# Shaping a minibinder for a UspA family protein

The target was a UspA family nucleotide-binding protein from Halobacteriales, possibly a single domain of it: MHVLLGVGGSDLSYQALDETIERAREAGDEVTVAVFDGHETDAGEDEVQERVRERLDETGFEAEIRRLSGDPGSRLVDVAESEGFDRIVLGSGERSTLGKIQLGSIAEFVLLNAQTPVTLIR

The starting binder had 65 residues: HISIFVVKSGNKYFLVISRGGEKPKMIADSNKEFIDALNMLLDLFPDEIVMIELTPVEESELENQ

The two are predicted to dock like this:
């Protein structure tokens, strides 16, 4: 499969990266990592991309890293369709100040609007 | 890990039950109902890694099951 993984900089997005790498090694999947500013942390797109690159280097997994401009949810859906990805992968949401994890607006948009299969990892 | 498999057709969402002979069960008949159901589901498993696999299907695929 060819997998489009969105990483917005939350801890759950990095967890999704780790799970996606593990599954891709087992299945022989190709992975493209789409980096964006999820606005859920102080980390900007540069830091998110650097963290992704570090995780890929540490695991020896090769993947294309690209940055998304514009609205991340719309862009993920559009890229997945126009480039023929088999699946979109996202980490879901952020912890609230009360520790409760809820869907973020980007994940919600992708789940509701994608014509591509979606894997949501919480 | 907990893996939950959902298929959708239009704005209708169905839980896929992996045992043979069982049909997918509708869990939502609107986008809002689906999102509300997901948030409630995540609250039920606060200490687990939950993977939700959502697959779009054609309505005919549901009828041929």
């Amino acid at each position: 499969m060819h997998v489009l993984l969105g990483v917005g900089g939350s801890d759950l997005s990095y967890q999704a990266l780790d799970e996606t790498i593990e599954r891709a090694r087992e299945a022989g999947d190709e992975v493209t990592v789409a980096v964006f500013d999820g606005h859920e942390t102080d980390a900007g797109e540069d830091e998110v991309q650097e963290r992704v690159r570090e995780r890929l280097d540490e695991t020896g997994f090769e993947a294309e890293i690209r940055r998304l401009s514009g609205d991340p949810g719309s862009r993920l859906v559009d890229v997945a369709e126009s480039e023929g990805f088999d699946r979109i992968v996202l980490g879901s949401g952020e912890r609230s100040t009360l520790g409760k994890i809820q869907l973020g607006s980007i994940a919600e948009f992708v789940l509701l609007n994608a014509q591509t299969p979606v894997t949501l990892i919480r | 890990h907990i893996s939950i498999f959902v298929v959708k057709s239009g704005n209708k969402y169905f839980l896929v039950i992996s045992r043979g002979g069982e049909k997918p069960k509708m869990i939502a008949d609107s986008n809002k109902e689906f999102i509300d159901a997901l948030n409630m589901l995540l609250d039920l498993f606060p200490d687990e890694i939950v993977m939700i696999e959502l697959t779009p299907v054609e309505e005919s695929e549901l009828e041929n099951q």

The site centred on the target strand Val118 to Ile121, which paired with strand 4 of the binder. Binder helix 1 lay against target Leu103, Glu108 and Leu112, and the following loop met target Arg122. Target Glu19 and Arg23 formed a charged patch beside the paired strands.

All structures and binding outcomes here were computed, not measured.

## Met51 to Glu

With Met51 to Glu, the binder was predicted to hold the target more firmly. On strand 4, methionine had rested against target Glu19, Arg23 and Ile121; glutamate formed a salt bridge with Arg23 and touched Thr119. A polar side chain may have suited this charged patch better. The design became the current lead.

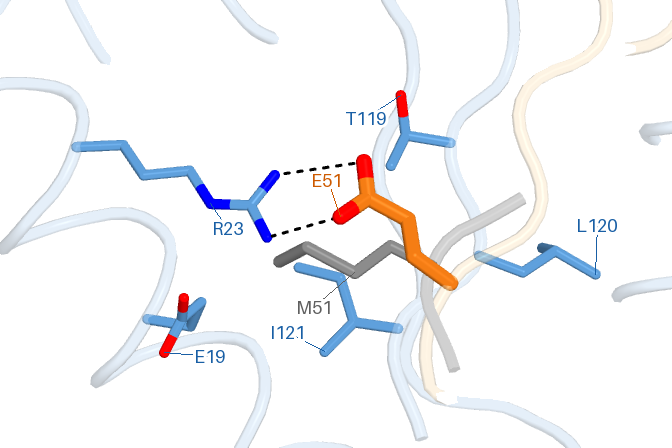
Met51 to Glu, with the old side chain gray, the new one orange, and target Glu19, Arg23, Thr119 and Ile121 blue. Only one of the repeated predictions is pictured each time, with dashes for its possible hydrogen bonds; the discussion ignores those that don't recur across predictions.

## Lys8 to Met, Pro46 to Glu, Ile52 to Asn

Against the current lead, these substitutions lost heavily on predicted binding. Lys8 had hydrogen-bonded to the backbone of target Leu112, while Pro46 and Ile52 had touched target Ile101 and Leu120, respectively. The variant could not be placed reliably, so its contacts were unknown.

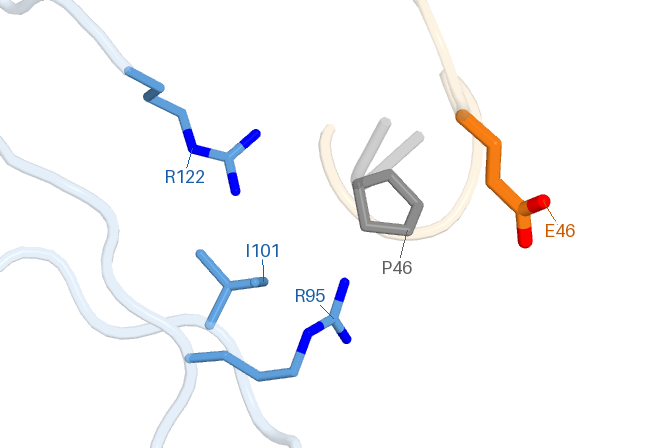
Pro46 to Glu, overlaid on the earlier pose, with target Arg95, Ile101 and Arg122.

## Asn31 to Trp, Leu42 to Trp, Ile49 to Glu

This variant was predicted to bind far worse, and gave no trustworthy complex. On helix 1, Asn31 had met target Leu112, and Leu42 had nestled among target Ile101, Leu103 and Arg122. The tryptophans may have been too bulky, although the new loop charge at position 49 could also have mattered.

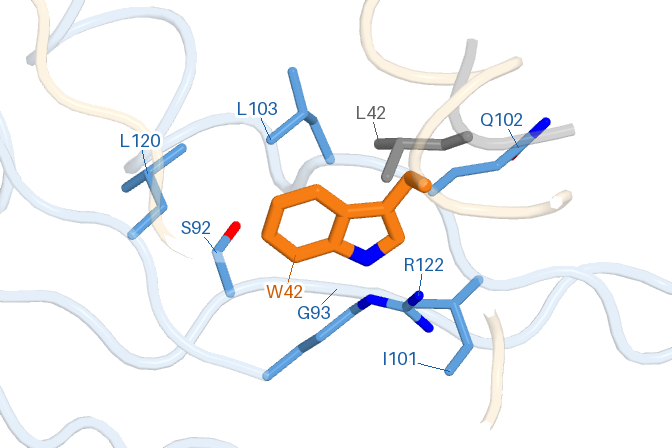
Leu42 to Trp with target Ile101, Leu103 and Arg122.

## Ile35 to Arg, Leu42 to Met, Glu51 to Phe

These substitutions left a weaker predicted binder. Arg35 gained a salt bridge to target Glu108 but gave up isoleucine's contact with Leu112. Met42 touched target Gln102 instead of Ile101, and Phe51 put a hydrophobic ring in the charged patch, ending the salt bridge to target Arg23. Any of these could have contributed.

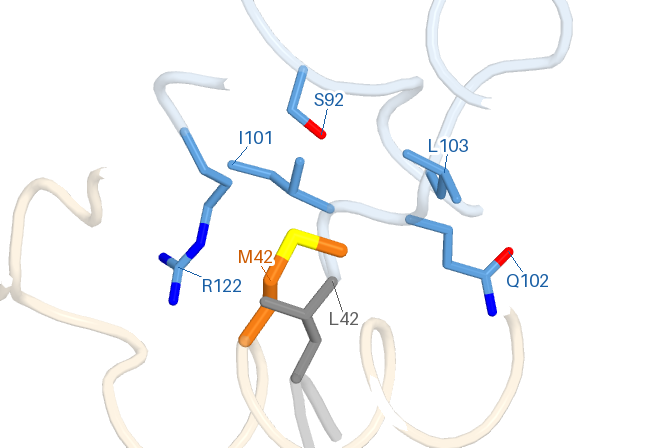
Leu42 to Met with target Ile101, Gln102, Leu103 and Arg122.

## Lys8 to Arg, Phe34 to Ile, Ile35 to Lys

With these changes, the binder was expected to hold the target far less firmly. Lys8 and Ile35 had both engaged target Leu112, and Phe34 had grazed it, so all three changes fell around one target helix. No dependable arrangement emerged to explain the loss.

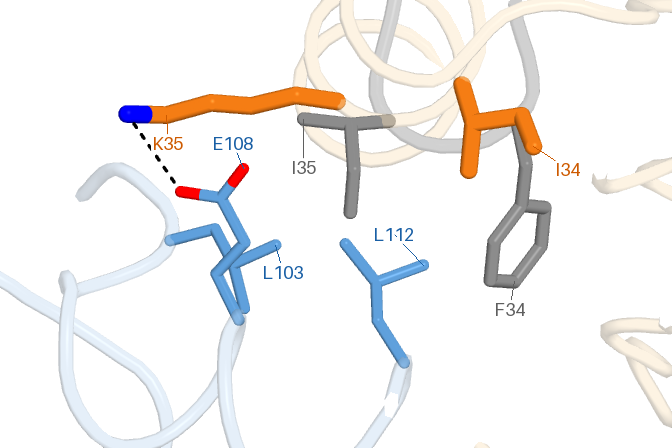
Phe34 to Ile and Ile35 to Lys with target Leu103, Glu108 and Leu112.

## Pro56 to Asn

Against the current lead, Pro56 to Asn lost on computed binding. The proline, on strand 4, had lain against the target loop of Gln115, Thr116 and Pro117. Asparagine instead made a hydrogen bond to the backbone of target Ala114, apparently a poor exchange for the ring's fit.

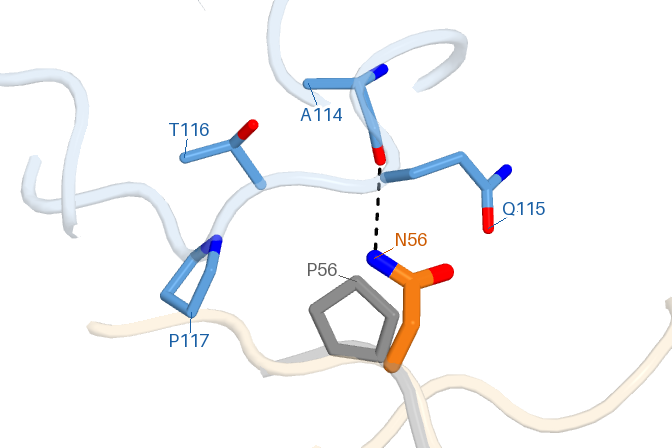
Pro56 to Asn with target Ala114 through Pro117.

## Leu42 to Phe, Ile52 to Phe, Leu54 to Val

This variant bound worse in the prediction. On strand 4, Phe52 and Val54 preserved the backbone pairing and the contacts with target Leu120 and Leu111. Phe42 kept target Arg122 but lost Ile101 and Leu103, suggesting that shape mattered there as well as hydrophobicity.

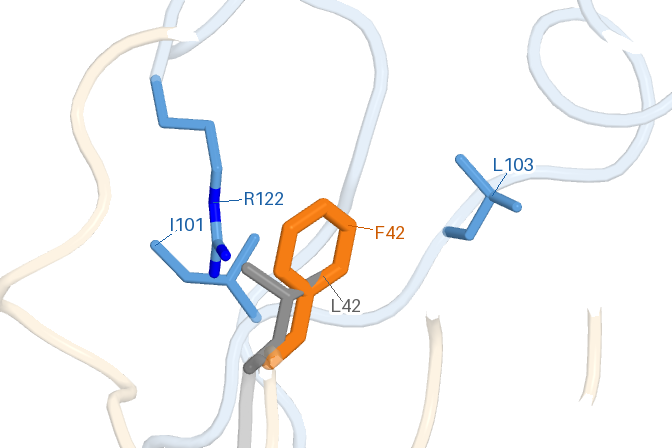
Leu42 to Phe with target Ile101, Leu103 and Arg122.

## Leu15 to Ile, Asp43 to Gln, Glu53 to Thr

These substitutions made a stronger predicted binder, which became the current lead. On helix 1, Asp43 had only brushed target Ile101, whereas Gln43, whose amide can donate hydrogen bonds, bonded to its backbone. Thr53 touched target Thr119 more lightly than glutamate had, and binder position 15 made no lasting contact. The new bond was a plausible but unisolated cause.

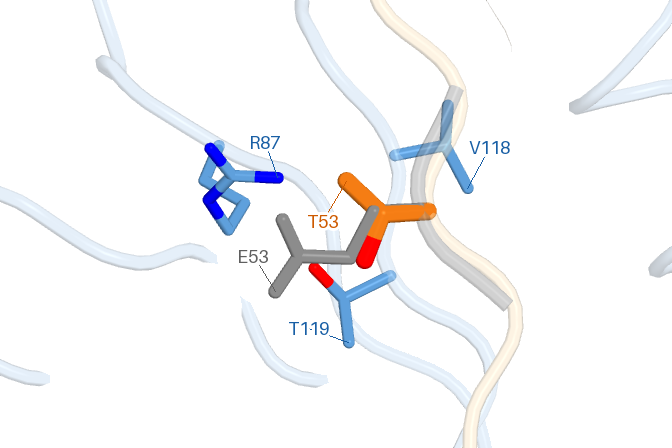
Glu53 to Thr with target Arg87, Val118 and Thr119.

## Gln43 to Asp, Val50 to Lys, Glu51 to Ala

With this combination, the modelled binder held the target less firmly. Asp43 leaned on target Lys100 in place of the hydrogen bond to Ile101, and Ala51 could not pair with target Arg23. Lys50 kept valine's backbone bond to target Arg122, pointing suspicion at the other two changes.

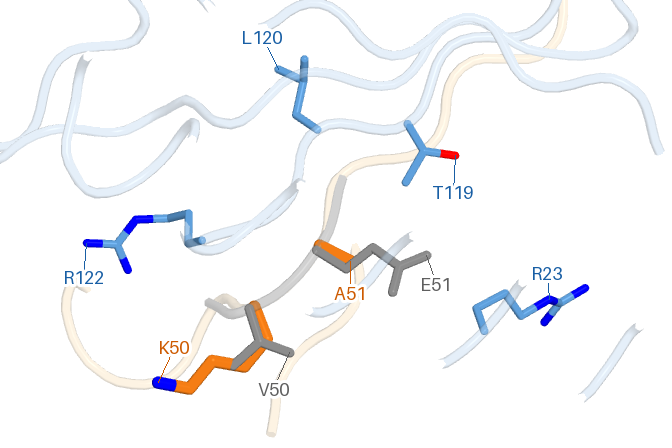
Val50 to Lys and Glu51 to Ala with target Arg23, Thr119, Leu120 and Arg122.

## Thr55 to Arg, Pro56 to Asn, Ser60 to Glu

Against the current lead, this design was predicted to lose by a wide margin. Arg55 reached target Pro117, but Asn56 again surrendered proline's fit against that loop. Glu60, on helix 2, made no steady contact. Binder Asp47 also lost its salt bridge to target Arg95, which may have deepened the loss.

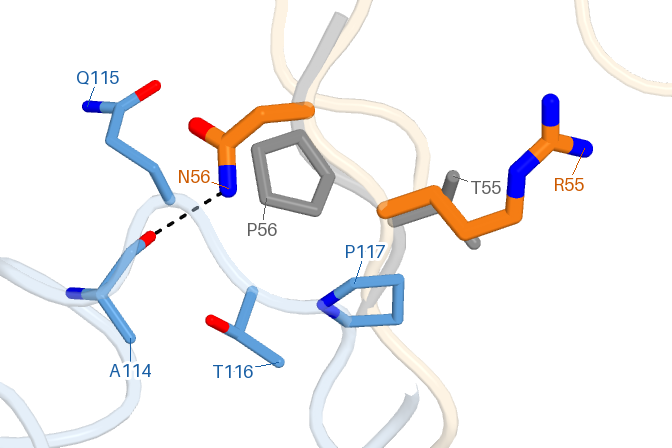
Thr55 to Arg and Pro56 to Asn with target Ala114 through Pro117.

## Val50 to Lys

The Val50 to Lys variant was predicted to bind about as well as the current lead, which stayed in place. This loop position held target Arg122 backbone to backbone, a bond that either residue could supply.

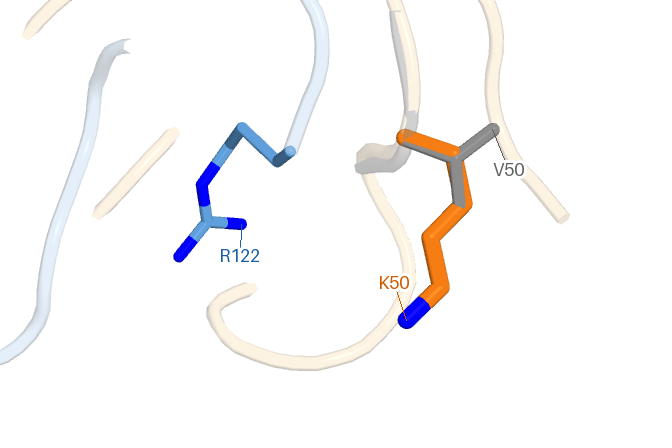
Val50 to Lys with target Arg122.

## Ile35 to Lys

Ile35 to Lys left the binder weaker in the model. Both side chains reached from helix 1 to target Glu108 and Leu112, so the contacts alone did not explain the loss. Branched, nonpolar isoleucine may have covered the leucine better.

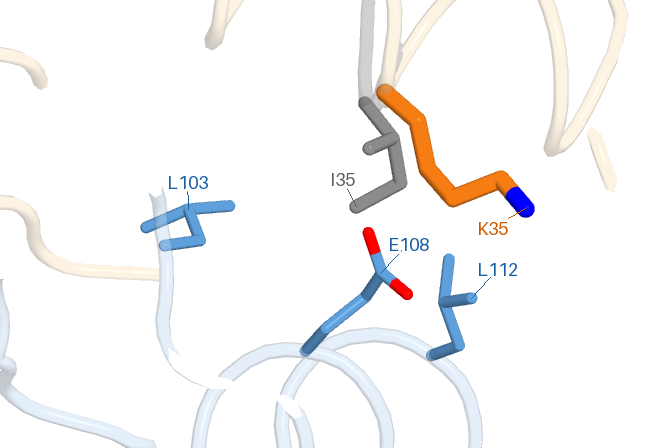
Ile35 to Lys with target Leu103, Glu108 and Leu112.

## Leu38 to Glu, Leu42 to Pro, Glu51 to Ile

With these substitutions, the binder's computed hold was far weaker. Both leucines had touched target Leu103 and neither replacement did, although Glu38 formed a salt bridge with target Arg122. Proline may also have distorted helix 1. Ile51 exchanged the salt bridge to target Arg23 for contact with Ile121.

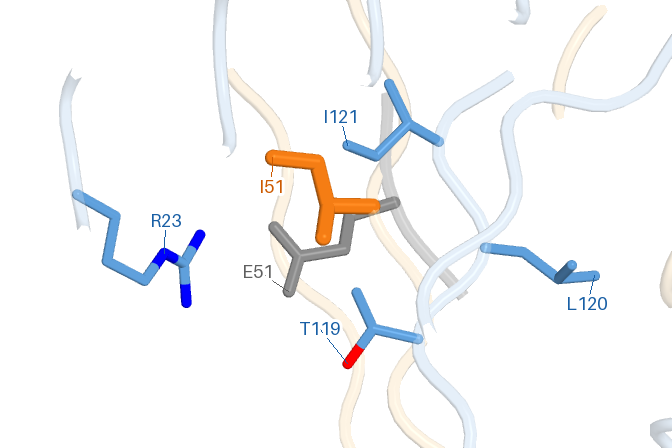
Glu51 to Ile with target Arg23 and Thr119 through Ile121.

## Ile35 to Tyr, Val50 to Asn, Pro56 to Ser

Against the current lead, this trio lost on predicted binding. Tyr35 touched target Leu103 instead of Leu112, and Ser56 only skimmed the target loop that proline had covered. Asn50 retained its backbone bond, making the altered packing the likelier cause.

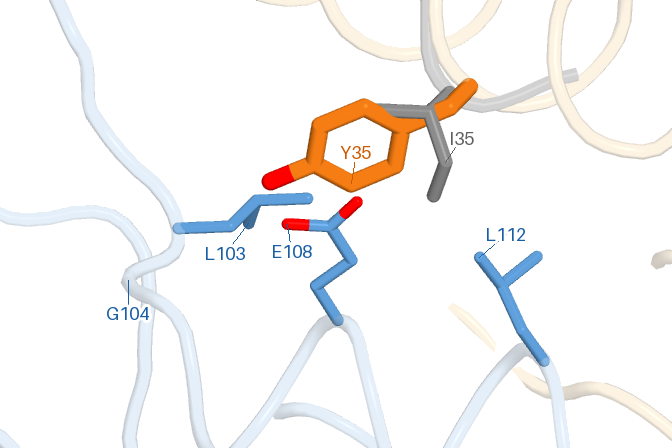
Ile35 to Tyr with target Leu103, Glu108 and Leu112.

## Ile35 to Val, Leu42 to Met, Gln43 to Ser

This helix 1 variant was expected to bind worse. Val35 kept isoleucine's partners, but Met42 traded target Ile101 for Gln102, and the shorter Ser43 lost the hydrogen bond to Ile101. A looser grip on that target residue may have been responsible.

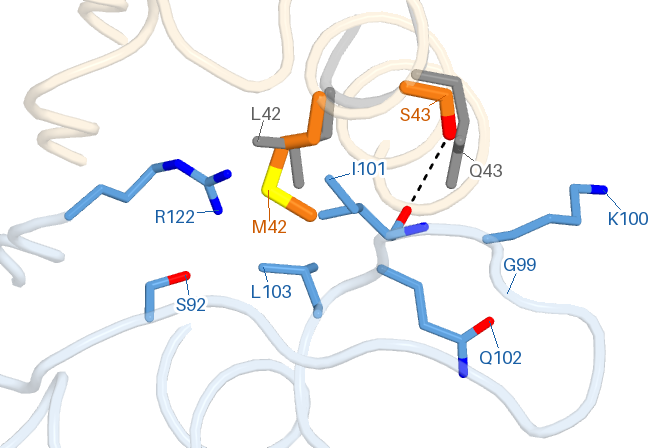
Leu42 to Met and Gln43 to Ser with target Ile101, Gln102, Leu103 and Arg122.

## Val16 to Ile, Val50 to Lys, Thr53 to Asn

These substitutions left a roughly equal predicted binder and were not carried forward. Asn53 hydrogen-bonded to target Thr119, which threonine had merely grazed, perhaps gaining little over bonding to water. Binder positions 16 and 50 changed no contacts.

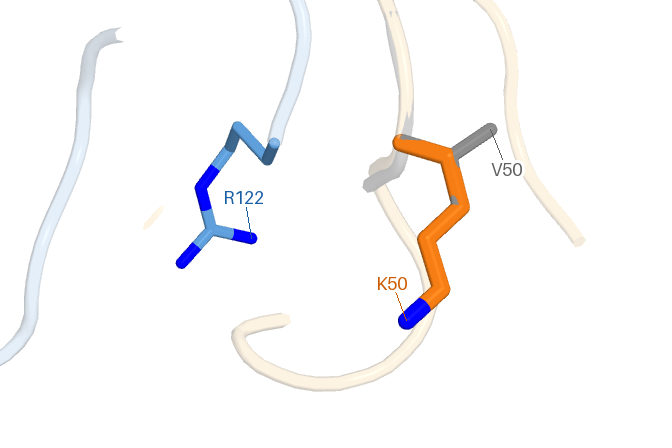
Val50 to Lys beside target Arg122.

## Leu44 to Met, Val50 to Lys, Glu51 to Ser

With these changes, the binder was predicted to hold about as firmly, and the current lead stood. Positions 44 and 50 changed no contacts, but Ser51 lost the salt bridge to target Arg23. That bridge therefore appeared dispensable here, at least with a small polar replacement.

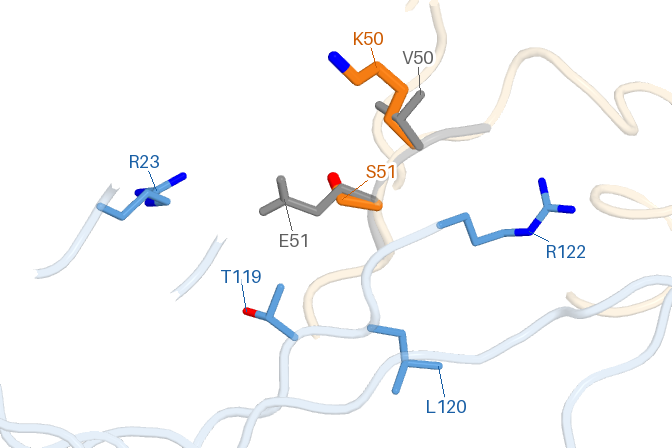
Val50 to Lys and Glu51 to Ser with target Arg23, Thr119, Leu120 and Arg122.

## Asn11 to Thr, Phe14 to Arg, Val50 to Lys

Against the current lead, this design won on predicted binding and replaced it. Binder positions 11, in a loop, and 14, on strand 2, had no steady target contact before or after. Lys50, neutral when tried alone, kept the backbone bond to target Arg122. The contacts did not explain the gain.

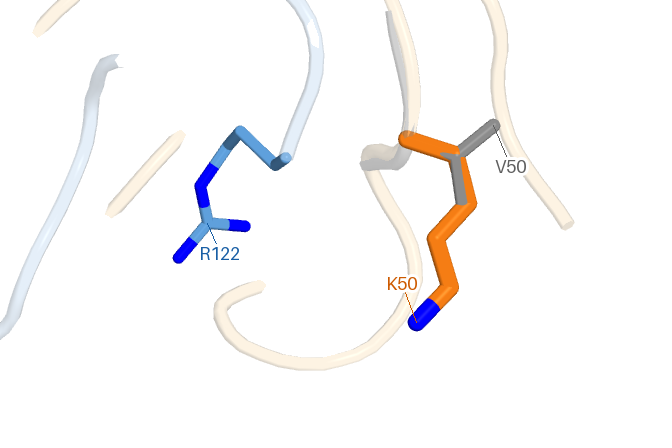
Val50 to Lys near target Arg122.

## Gln43 to Ile, Phe45 to Asp, Ile49 to Glu

This variant was computed to bind far worse. Ile43 lost the hydrogen bond to target Ile101. In the loop, Asp45 gained a salt bridge to target Arg122 and Glu49 kept a backbone bond to it. Replacing two hydrophobic residues with acids may nevertheless have unsettled the binder, whose Phe34 and Pro56 lost contact with target Leu111 and Pro117, respectively.

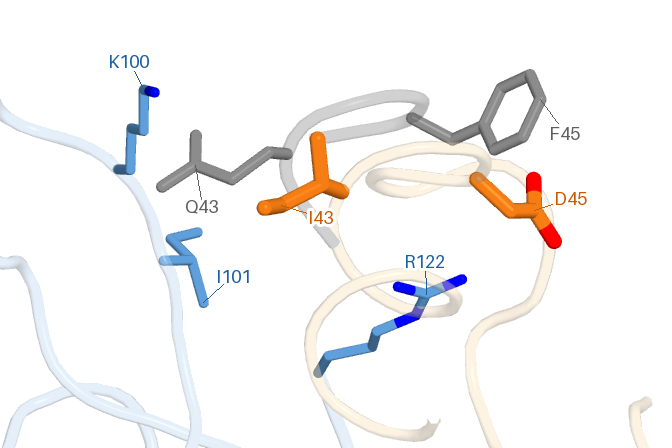
Gln43 to Ile and Phe45 to Asp with target Lys100, Ile101 and Arg122.

## The resulting design

The best design combined Asn11 to Thr, Phe14 to Arg, Leu15 to Ile, Asp43 to Gln, Val50 to Lys, Met51 to Glu and Glu53 to Thr. It was predicted to bind far better than the starting binder, through a confidently modelled interface.

Its sequence was: HISIFVVKSGTKYRIVISRGGEKPKMIADSNKEFIDALNMLLQLFPDEIKEITLTPVEESELENQ

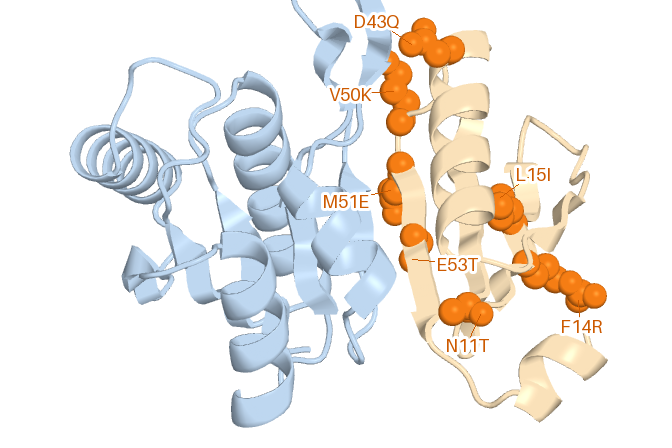
The whole complex, with the target pale blue, the binder pale orange and the substituted side chains as orange spheres.

## What the target asked of a binder

The predictions favored backbone pairing from binder positions 50, 52 and 54 to target Arg122, Leu120 and Val118, with Pro56 against the target loop at Gln115 to Pro117. On helix 1 they favored aliphatic side chains: Ile35 against target Leu112, and Leu38 and Leu42 against target Leu103. Polar residues completed the interface, with Lys8 and Gln43 bonding to target backbone and glutamate, or possibly serine, at position 51. Positions 50 and 53 tolerated some variation.

The clearest changes to avoid, each tested alone, were lysine at 35 and asparagine at 56. Combinations that replaced Leu42, removed Gln43 or added acids to the loop after helix 1 also lowered predicted binding. New salt bridges did not rescue designs that gave up nonpolar packing.